# A nanobody against a Cytomitobacter YqgE/AlgH family protein

The surface covered by the starting nanobody spanned a strand rich in hydrophobic residues, a helix bearing acidic side chains and a neighbouring loop. It belonged to a YqgE/AlgH family protein from Cytomitobacter, possibly just one domain of it. All structures and binding outcomes here were predicted by computer, and none was measured.

Target sequence: MIWYSSSVYSFPNFKNHKSQKGSFLAASPFITNKTLQNAVIVILECNESIVSAVKINQTKLKQEEYCSYPMYDGGLSDHKKILLLHSGDKKLANTNQLTEDIFVTDMDETTQFYPKKYYAVPGCMSWMYEDFMKEVKNSEWIPVMGSSKLVFDTPIIKRWHEAYRSCGIRPELIQREYAIN

Starting nanobody: QVQLVESGGGSVQAGGSLRLSCAASGNTDRLKVMGWFRQGPGKEREGVASINTRYGSTYYTDSVKGRFTISQDNAKNTIYLQMNSLKPEDTAMYFCAGMSTSLLFTIDPDDYDYWGRGTQVTVSS

Modelled complex:
């Protein structure tokens, strides 16, 4: 019943939050932008200038439009950058570790690479570091716990609620710190 | 409520130039990124250029790099598109758009929340 005790949830103190590679964040219920609504993201890179992240609950439509793993089946002329989120049973020289058990690899059209768990994501999202931290401070992004189960075994449509639930947060009870006028 | 109004469209000969303006009004603090999009006859709307309104960083589709320049005047809540070396394939309805989050490097129409009505640009051979 940990999330019941959070029924008067207030946003975390921004001053102590530090986004790092492998951090998971969920879009707050207040976000209405279509791309970010109900998004769950994992940070790929976070430095003084840039934050880069991938959305782990991409819709099937987005995956069909931007990238498909079969696009590597012998097409060699042009290549769109494809990121593969995957398990750690197989790695390439350019594989980056995000968490203990979650990895990302930049794929090209000639690579045949099939770890036990994987899916492709069409590029990534980026912000200027100060803009991203301002969005976190304004409670537009809520730090959540990620896991291999969330990323690979949880249905895409359920990931936003599951990210909140795993932290004991009921997103329908979240209120802005300021009055909405 | 954000309102975006484009102006500066018209007809021009190939090789010519046009400058589009987009004036924003209303709750303009929500406009973290602004951009230009275009839609030719029978084609899907495509991204042309974007600008982060706080930092001024820009992004362009490949077909306009070196020919088009997006810029802003934050005191007037206005962005511009300077279009040089125009080609007949640049003929389209041009739209101004805005986004309430600070995503970089995107000209995907689905990322944008606010839209103007558009201004026509026609480039003759």
């Amino acid at each position: 019943m940990i999330w019941y005790s959070s029924s008067v949830y207030s946003f975390p103190n921004f001053k102590n939050h530090k986004s790092q590679k492998g951090s998971f964040l969920a879009a707050s219920p207040f976000i209405t932008n279509k791309t970010l609504q109900n998004a769950v993201i994992v940070i790929l890179e976070c430095n003084e200038s840039i934050v880069s992240a991938v959305k782990i609950n991409q819709t099937k439509l987005k995956q069909e439009e931007y990238c498909s793993y079969p696009m590597y089946d012998g097409g060699l002329s042009d290549h769109k950058k494809i990121l593969l989120l995957h398990s750690g049973d197989k790695k390439l020289a350019n594989t980056n570790q995000l968490t203990e058990d979650i990895f990302v690899t930049d794929m090209d059209e000639t690579t045949q690479f099939y770890p036990k768990k994987y899916y492709a994501v069409p590029g990534c999202m980026s912000w200027m570091y100060e803009d991203f931290m301002k969005e976190v401070k304004n409670s537009e992004w809520i730090p959540v716990m990620g896991s291999s189960k969330l990323v690979f075994d949880t249905p895409i449509i359920k990931r936003w609620h599951e990210a909140y639930r795993s932290c004991g947060i009921r997103p329908e009870l979240i209120q802005r710190e300021y009055a909405i006028n | 409520q954000v309102q975006l109004v484009e102006s500066g469209g018209g007809s021009v000969q190939a090789g010519g130039s046009l400058r589009l303006s987009c004036a924003a009004s209303g709750n303009t603090d929500r406009l973290k990124v602004m951009g230009w999009f275009r839609q030719g006859p029978g084609k899907e709307r495509e991204g042309v250029a974007s600008i982060n309104t706080r930092y001024g960083s820009t992004y362009y589709t490949d077909s306009v790099k070196g020919r088009f320049t997006i810029s802003q005047d934050n005191a007037k809540n206005t962005i511009y598109l300077q279009m040089n070396s125009l080609k007949p394939e640049d003929t389209a309805m041009y739209f101004c758009a805005g986004m309430s989050t600070s995503l970089l490097f995107t000209i995907d129409p689905d990322d944008y929340d606010y839209w103007g009505r558009g201004t026509q640009v026609t480039v003759s051979s």

Residues are numbered sequentially along each chain, with no antibody numbering scheme. Each mutant was made from the best design so far, the incumbent, and compared with it.

## 1. I107V

The nanobody's Ile107, in CDR3, had no lasting contact with the target. Introducing I107V brought no real shift in predicted binding. Valine made no steady contact either, so the lost methyl group probably mattered little.

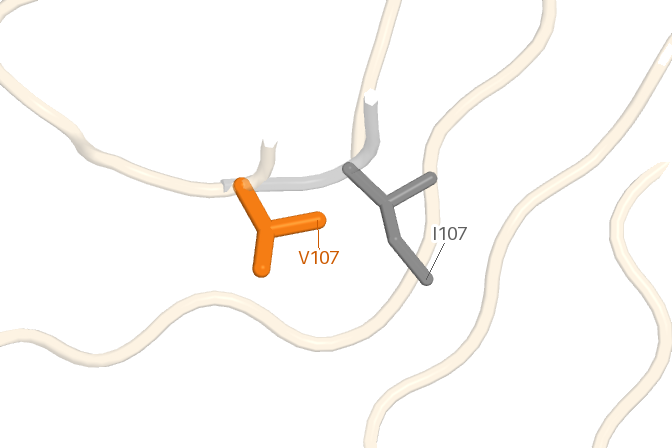
I107V, with no target residue near enough to draw; close-ups show the old side chain in gray, the new in orange and target residues in blue. Only one of the repeated predictions is pictured each time, with dashes for its possible hydrogen bonds; the text counts only contacts that most of the models share.

## 2. L104D

Leu104 in CDR3 formed a backbone-to-backbone hydrogen bond with the target's Ser126 and lay against Ser126, Trp127 and Met128. The predicted affinity conferred by L104D trailed the incumbent's by far. The mutant could not be placed reliably, plausibly because a carboxylate is costly to bury against a hydrophobic strand.

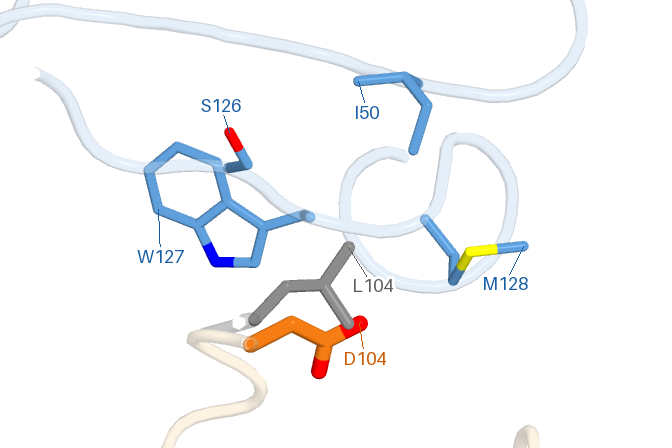
L104D laid onto the earlier design's pose, beside target Ser126, Trp127 and Met128.

## 3. D113I

Asp113 in CDR3 rested on the target's Asn33 and hydrogen-bonded to it. The D113I swap seemed to hurt modelled binding. No dependable pose emerged, and isoleucine's inability to form that side-chain hydrogen bond was a likely cause.

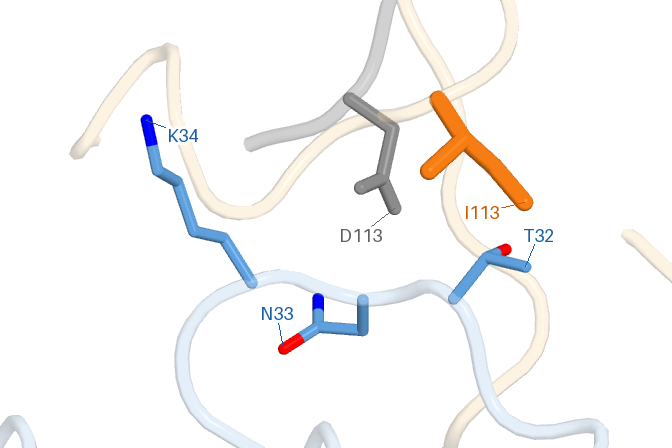
D113I near target Thr32, Asn33 and Lys34.

## 4. L104I

This swap exchanged Leu104, on the target's Ser126–Met128 strand, for its isomer. Against the incumbent, L104I won on predicted affinity and was carried forward. Isoleucine kept the same backbone bond and packing partners, so the contacts did not explain the gain. Branching at the beta carbon may have suited the strand-like pairing.

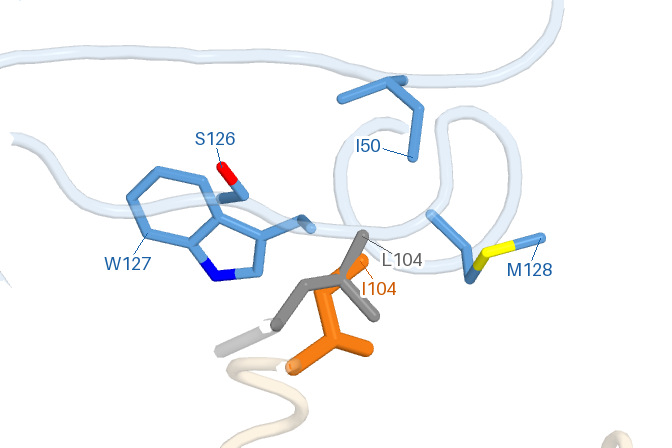
L104I against target Ile50, Ser126, Trp127 and Met128.

## 5. I104Y

Ile104, now covering the target's Ser126 through Met128, became tyrosine. Per the model, binding after I104Y moved sharply downward. The complex had no trustworthy arrangement; perhaps the ring was too bulky to let the backbones pair.

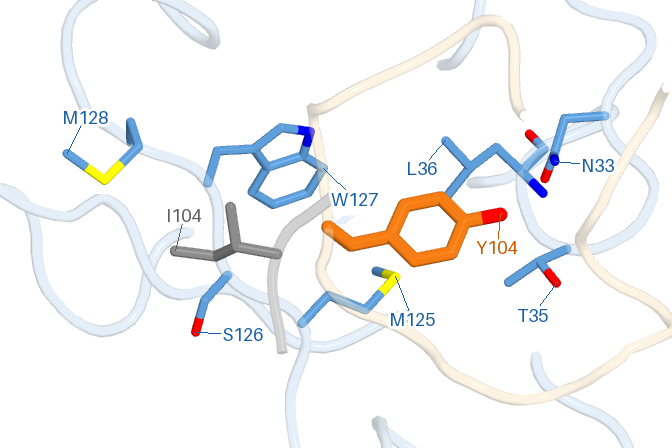
I104Y overlaid on the earlier design's pose, near target Met125 through Met128.

## 6. I104S

Serine offered a small, polar replacement for Ile104 on the same target strand. Introducing I104S gave a steep decline in predicted binding. The pose became uncertain. Serine could still supply a backbone bond, which suggested that nonpolar packing was also needed.

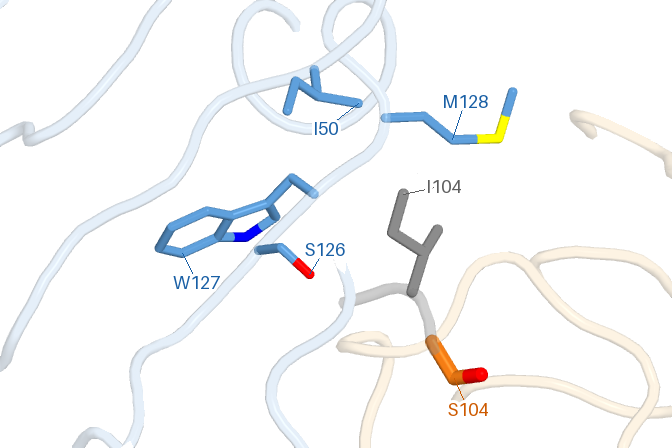
I104S beside target Ser126, Trp127 and Met128.

## 7. I104F

Phenylalanine put a purely hydrophobic ring where Ile104 met the target's Trp127 and Met128. The modelled affinity conferred by I104F fell far short of the incumbent's. Again no pose was convincing. Taken with tyrosine, this pointed to ring size or shape as the problem, more than the hydroxyl.

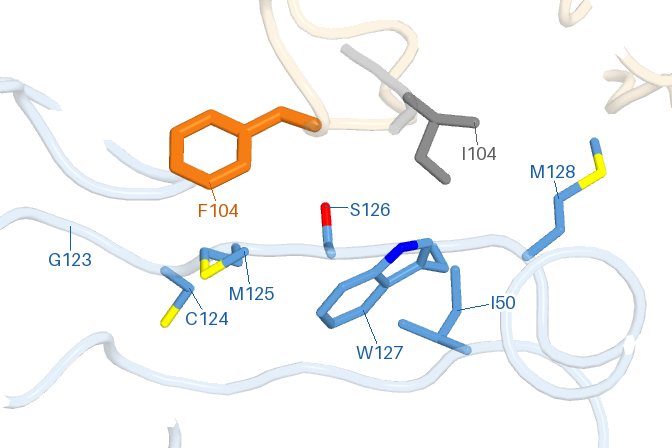
I104F alongside target Ile50 and Gly123 through Met128.

## 8. Y59W

Tyr59 in CDR2 only grazed the target's Leu76. The Y59W swap seemed to hurt predicted binding badly. The model found no settled placement, a result that so light a contact did not explain. The larger indole may have crowded nearby residues.

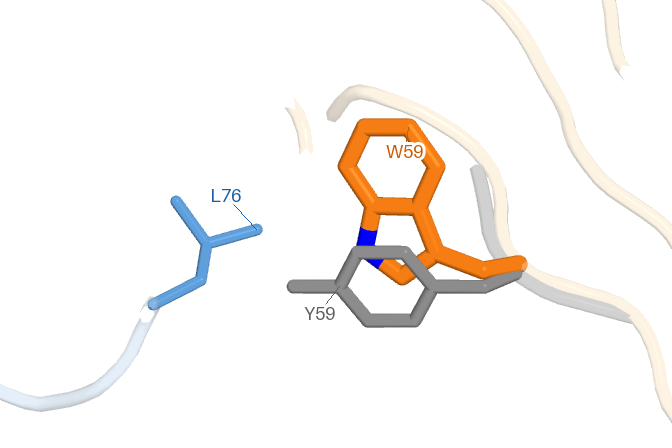
Y59W superimposed on the earlier design's pose, near target Leu76.

## 9. L103I

Leu103 in CDR3 nestled among the target's Leu36, Met125 and Trp127. Against the incumbent, L103I lost heavily on predicted affinity. Its binding geometry was unresolved. Since the isomers are similarly hydrophobic, this cluster probably required leucine's shape.

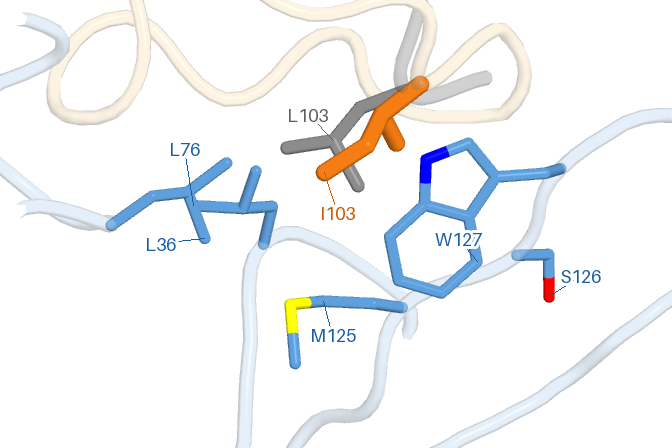
L103I among target Leu36, Leu76, Met125 and Trp127.

## 10. D111L

Asp111 in CDR3 hydrogen-bonded through its backbone to the target's Asn33, and both touched and hydrogen-bonded to Thr35. Per the model, binding after D111L moved upward, making this mutant the incumbent.

Leucine kept the backbone bond, gave up the Thr35 hydrogen bond and lay against Thr35 and Leu76. The nanobody's Thr106 gained a hydrogen bond to the Leu76 backbone, while its Lys32 lost a salt bridge to target Glu140. Bridging two target loops with a nonpolar side chain apparently outweighed the polar losses.

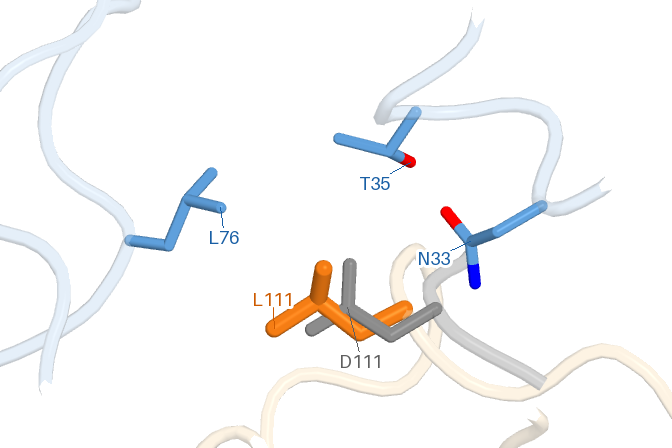
D111L beside target Asn33, Thr35 and Leu76.

## 11. L103F

In the new incumbent, Leu103 sat against the target's Met125 and Trp127. Introducing L103F produced a large decline in computed binding. No reliable pose was found. As with isoleucine, hydrophobicity alone seemed insufficient, and the rigid ring may not have fitted.

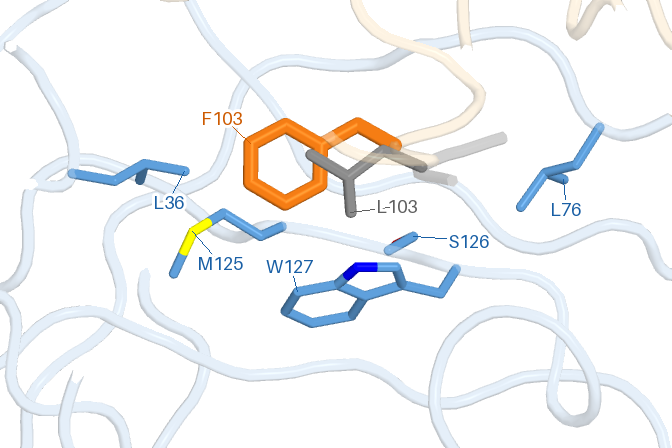
L103F among target Leu36, Leu76, Met125 and Trp127.

## 12. T101L

Thr101 in CDR3 leaned on the target's Leu36. The predicted affinity conferred by T101L lagged far behind the incumbent's.

Leucine still touched Leu36, and the nanobody's Tyr55 gained a hydrogen bond to target Asp131. However, its Asn52 lost a hydrogen bond to Asp131, and its Phe105 and Asp113 no longer packed against Ser126 and Asn33, respectively. The longer side chain may have unseated CDR3.

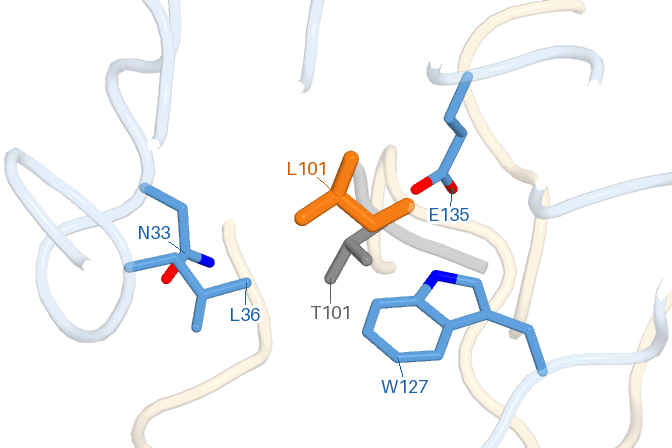
T101L near target Asn33, Leu36, Trp127 and Glu135.

## 13. I104L

This swap returned Ile104, on the target's Ser126–Met128 strand, to leucine. I104L seemed to do essentially nothing to predicted binding, and isoleucine stayed. The backbone bond and packing were preserved. Isoleucine's earlier advantage was thus either modest or dependent on the rest of the loop.

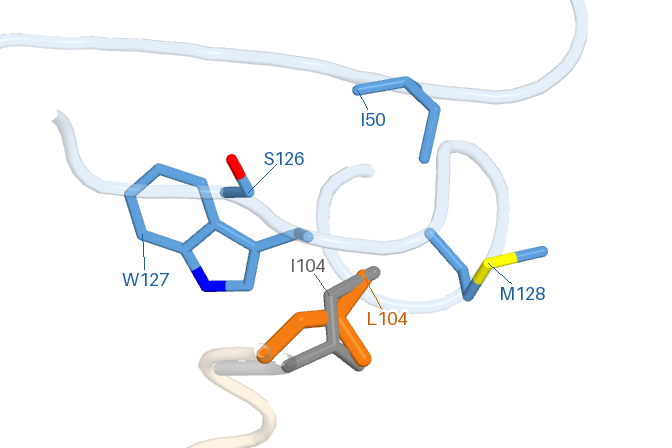
I104L against target Ile50, Ser126, Trp127 and Met128.

## 14. T101N

Thr101, next to the target's Leu36, became asparagine. Against the incumbent, T101N lost by a wide margin on modelled affinity. Its placement was doubtful. With both a polar and a nonpolar replacement faring poorly, threonine's compact, branched shape was probably what the site needed.

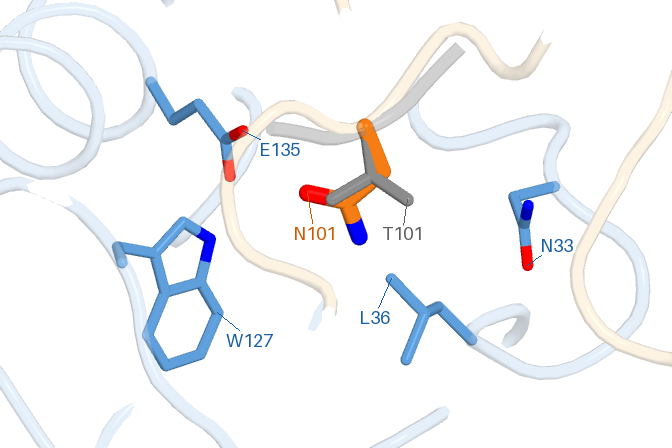
T101N laid onto the earlier design's pose, near target Asn33, Leu36, Trp127 and Glu135.

## 15. S57V

Ser57 in CDR2 had no persistent partner on the target. Per the model, binding after S57V moved strongly upward, and the mutant became the incumbent.

Valine reached the target's Met128, likely extending the hydrophobic cover that Tyr55 and Ile104 already gave it. The gain came although the nanobody's Arg54 and Tyr55 lost their salt bridge and hydrogen bond to Glu130, and Phe105 came away from Ser126.

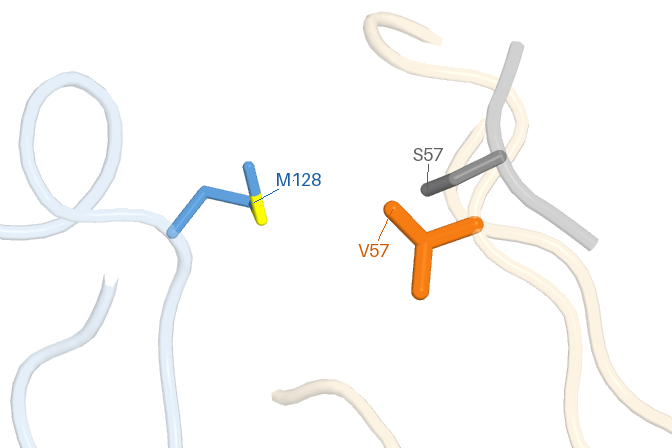
S57V next to target Met128.

## 16. Y55D

Tyr55 in CDR2 lay across the target's Met128 and Asp131. Introducing Y55D left predicted binding about level, so tyrosine was retained. Aspartate lost that packing and brought a like charge near Asp131. Meanwhile, the nanobody's Arg54 settled against Glu130 and Asp131 and regained its Glu130 salt bridge, which may have compensated.

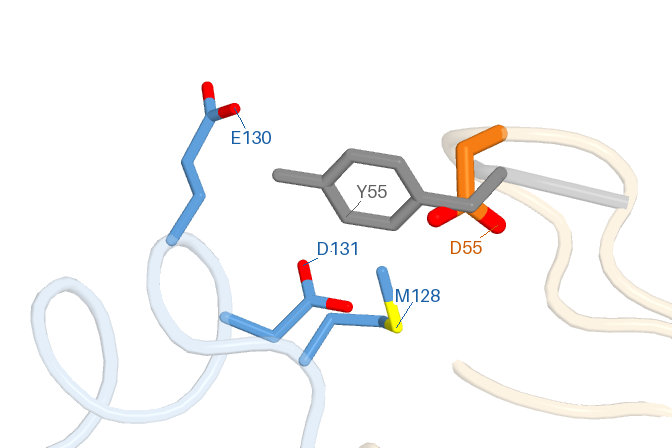
Y55D near target Met128, Glu130 and Asp131.

## 17. I104L

With Val57 now present, Ile104 on the target's Ser126–Met128 strand was again changed to leucine. The computed affinity conferred by I104L roughly equalled the incumbent's, which stayed. Leucine kept the strand contacts. Elsewhere, the nanobody's Tyr59 touched Asp78, its Thr101 hydrogen-bonded to Glu135 and its Phe105 returned to Ser126, without evident net benefit.

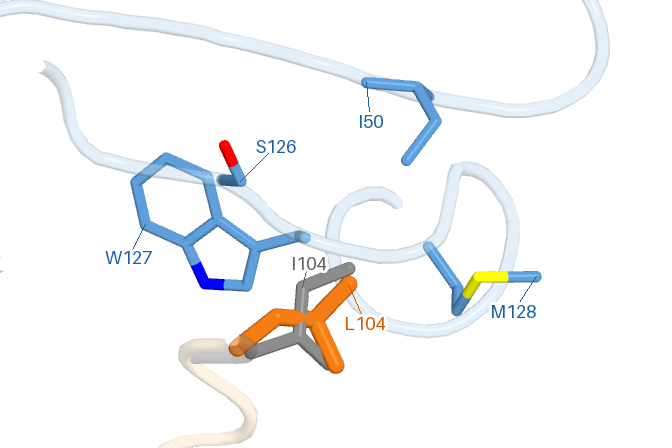
I104L in the Val57 design, beside target Ser126, Trp127 and Met128.

## The resulting design

The best design carried S57V, L104I and D111L. It was predicted to bind far better than the starting nanobody, with a confidently modelled interface.

Final sequence: QVQLVESGGGSVQAGGSLRLSCAASGNTDRLKVMGWFRQGPGKEREGVASINTRYGVTYYTDSVKGRFTISQDNAKNTIYLQMNSLKPEDTAMYFCAGMSTSLIFTIDPDLYDYWGRGTQVTVSS

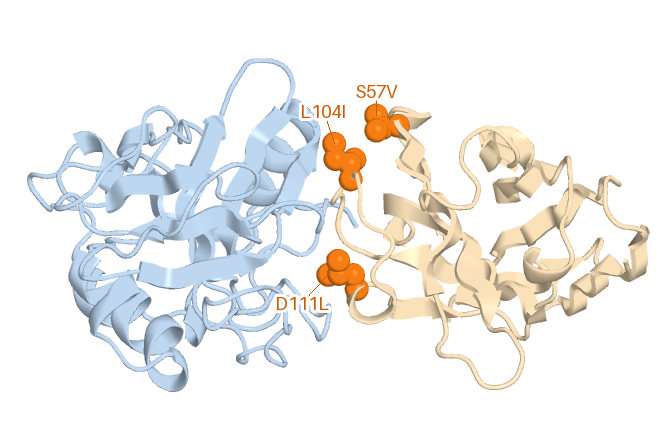
The whole final complex, with the target in pale blue, the nanobody in pale orange and side chains changed from the start as orange spheres.

## What this target wants

The predictions favored closely fitting aliphatic side chains around the target's Met125–Met128 strand. On the nanobody, that meant leucine at 103 against Leu36, Met125 and Trp127, isoleucine or leucine at 104 with its backbone paired to Ser126, and valine at 57 on Met128. Leucine at 111 added packing against the target's Thr35, Leu36 and Leu76.

Around this core, the predictions favored keeping Thr101 beside target Leu36 and Asp113 bonded to target Asn33. The nanobody's Asn52, Arg54 and Ser102 supplied polar contacts to the helix at Asp131 and Glu135, though they were never varied. Positions 55 and 107 each tolerated the one swap tried.

The modelled results argued against aromatic rings at 103 or 104, isoleucine at 103 or 113, aspartate or serine at 104, leucine or asparagine at 101, and tryptophan at 59. In the core, shape appeared to matter as much as hydrophobicity.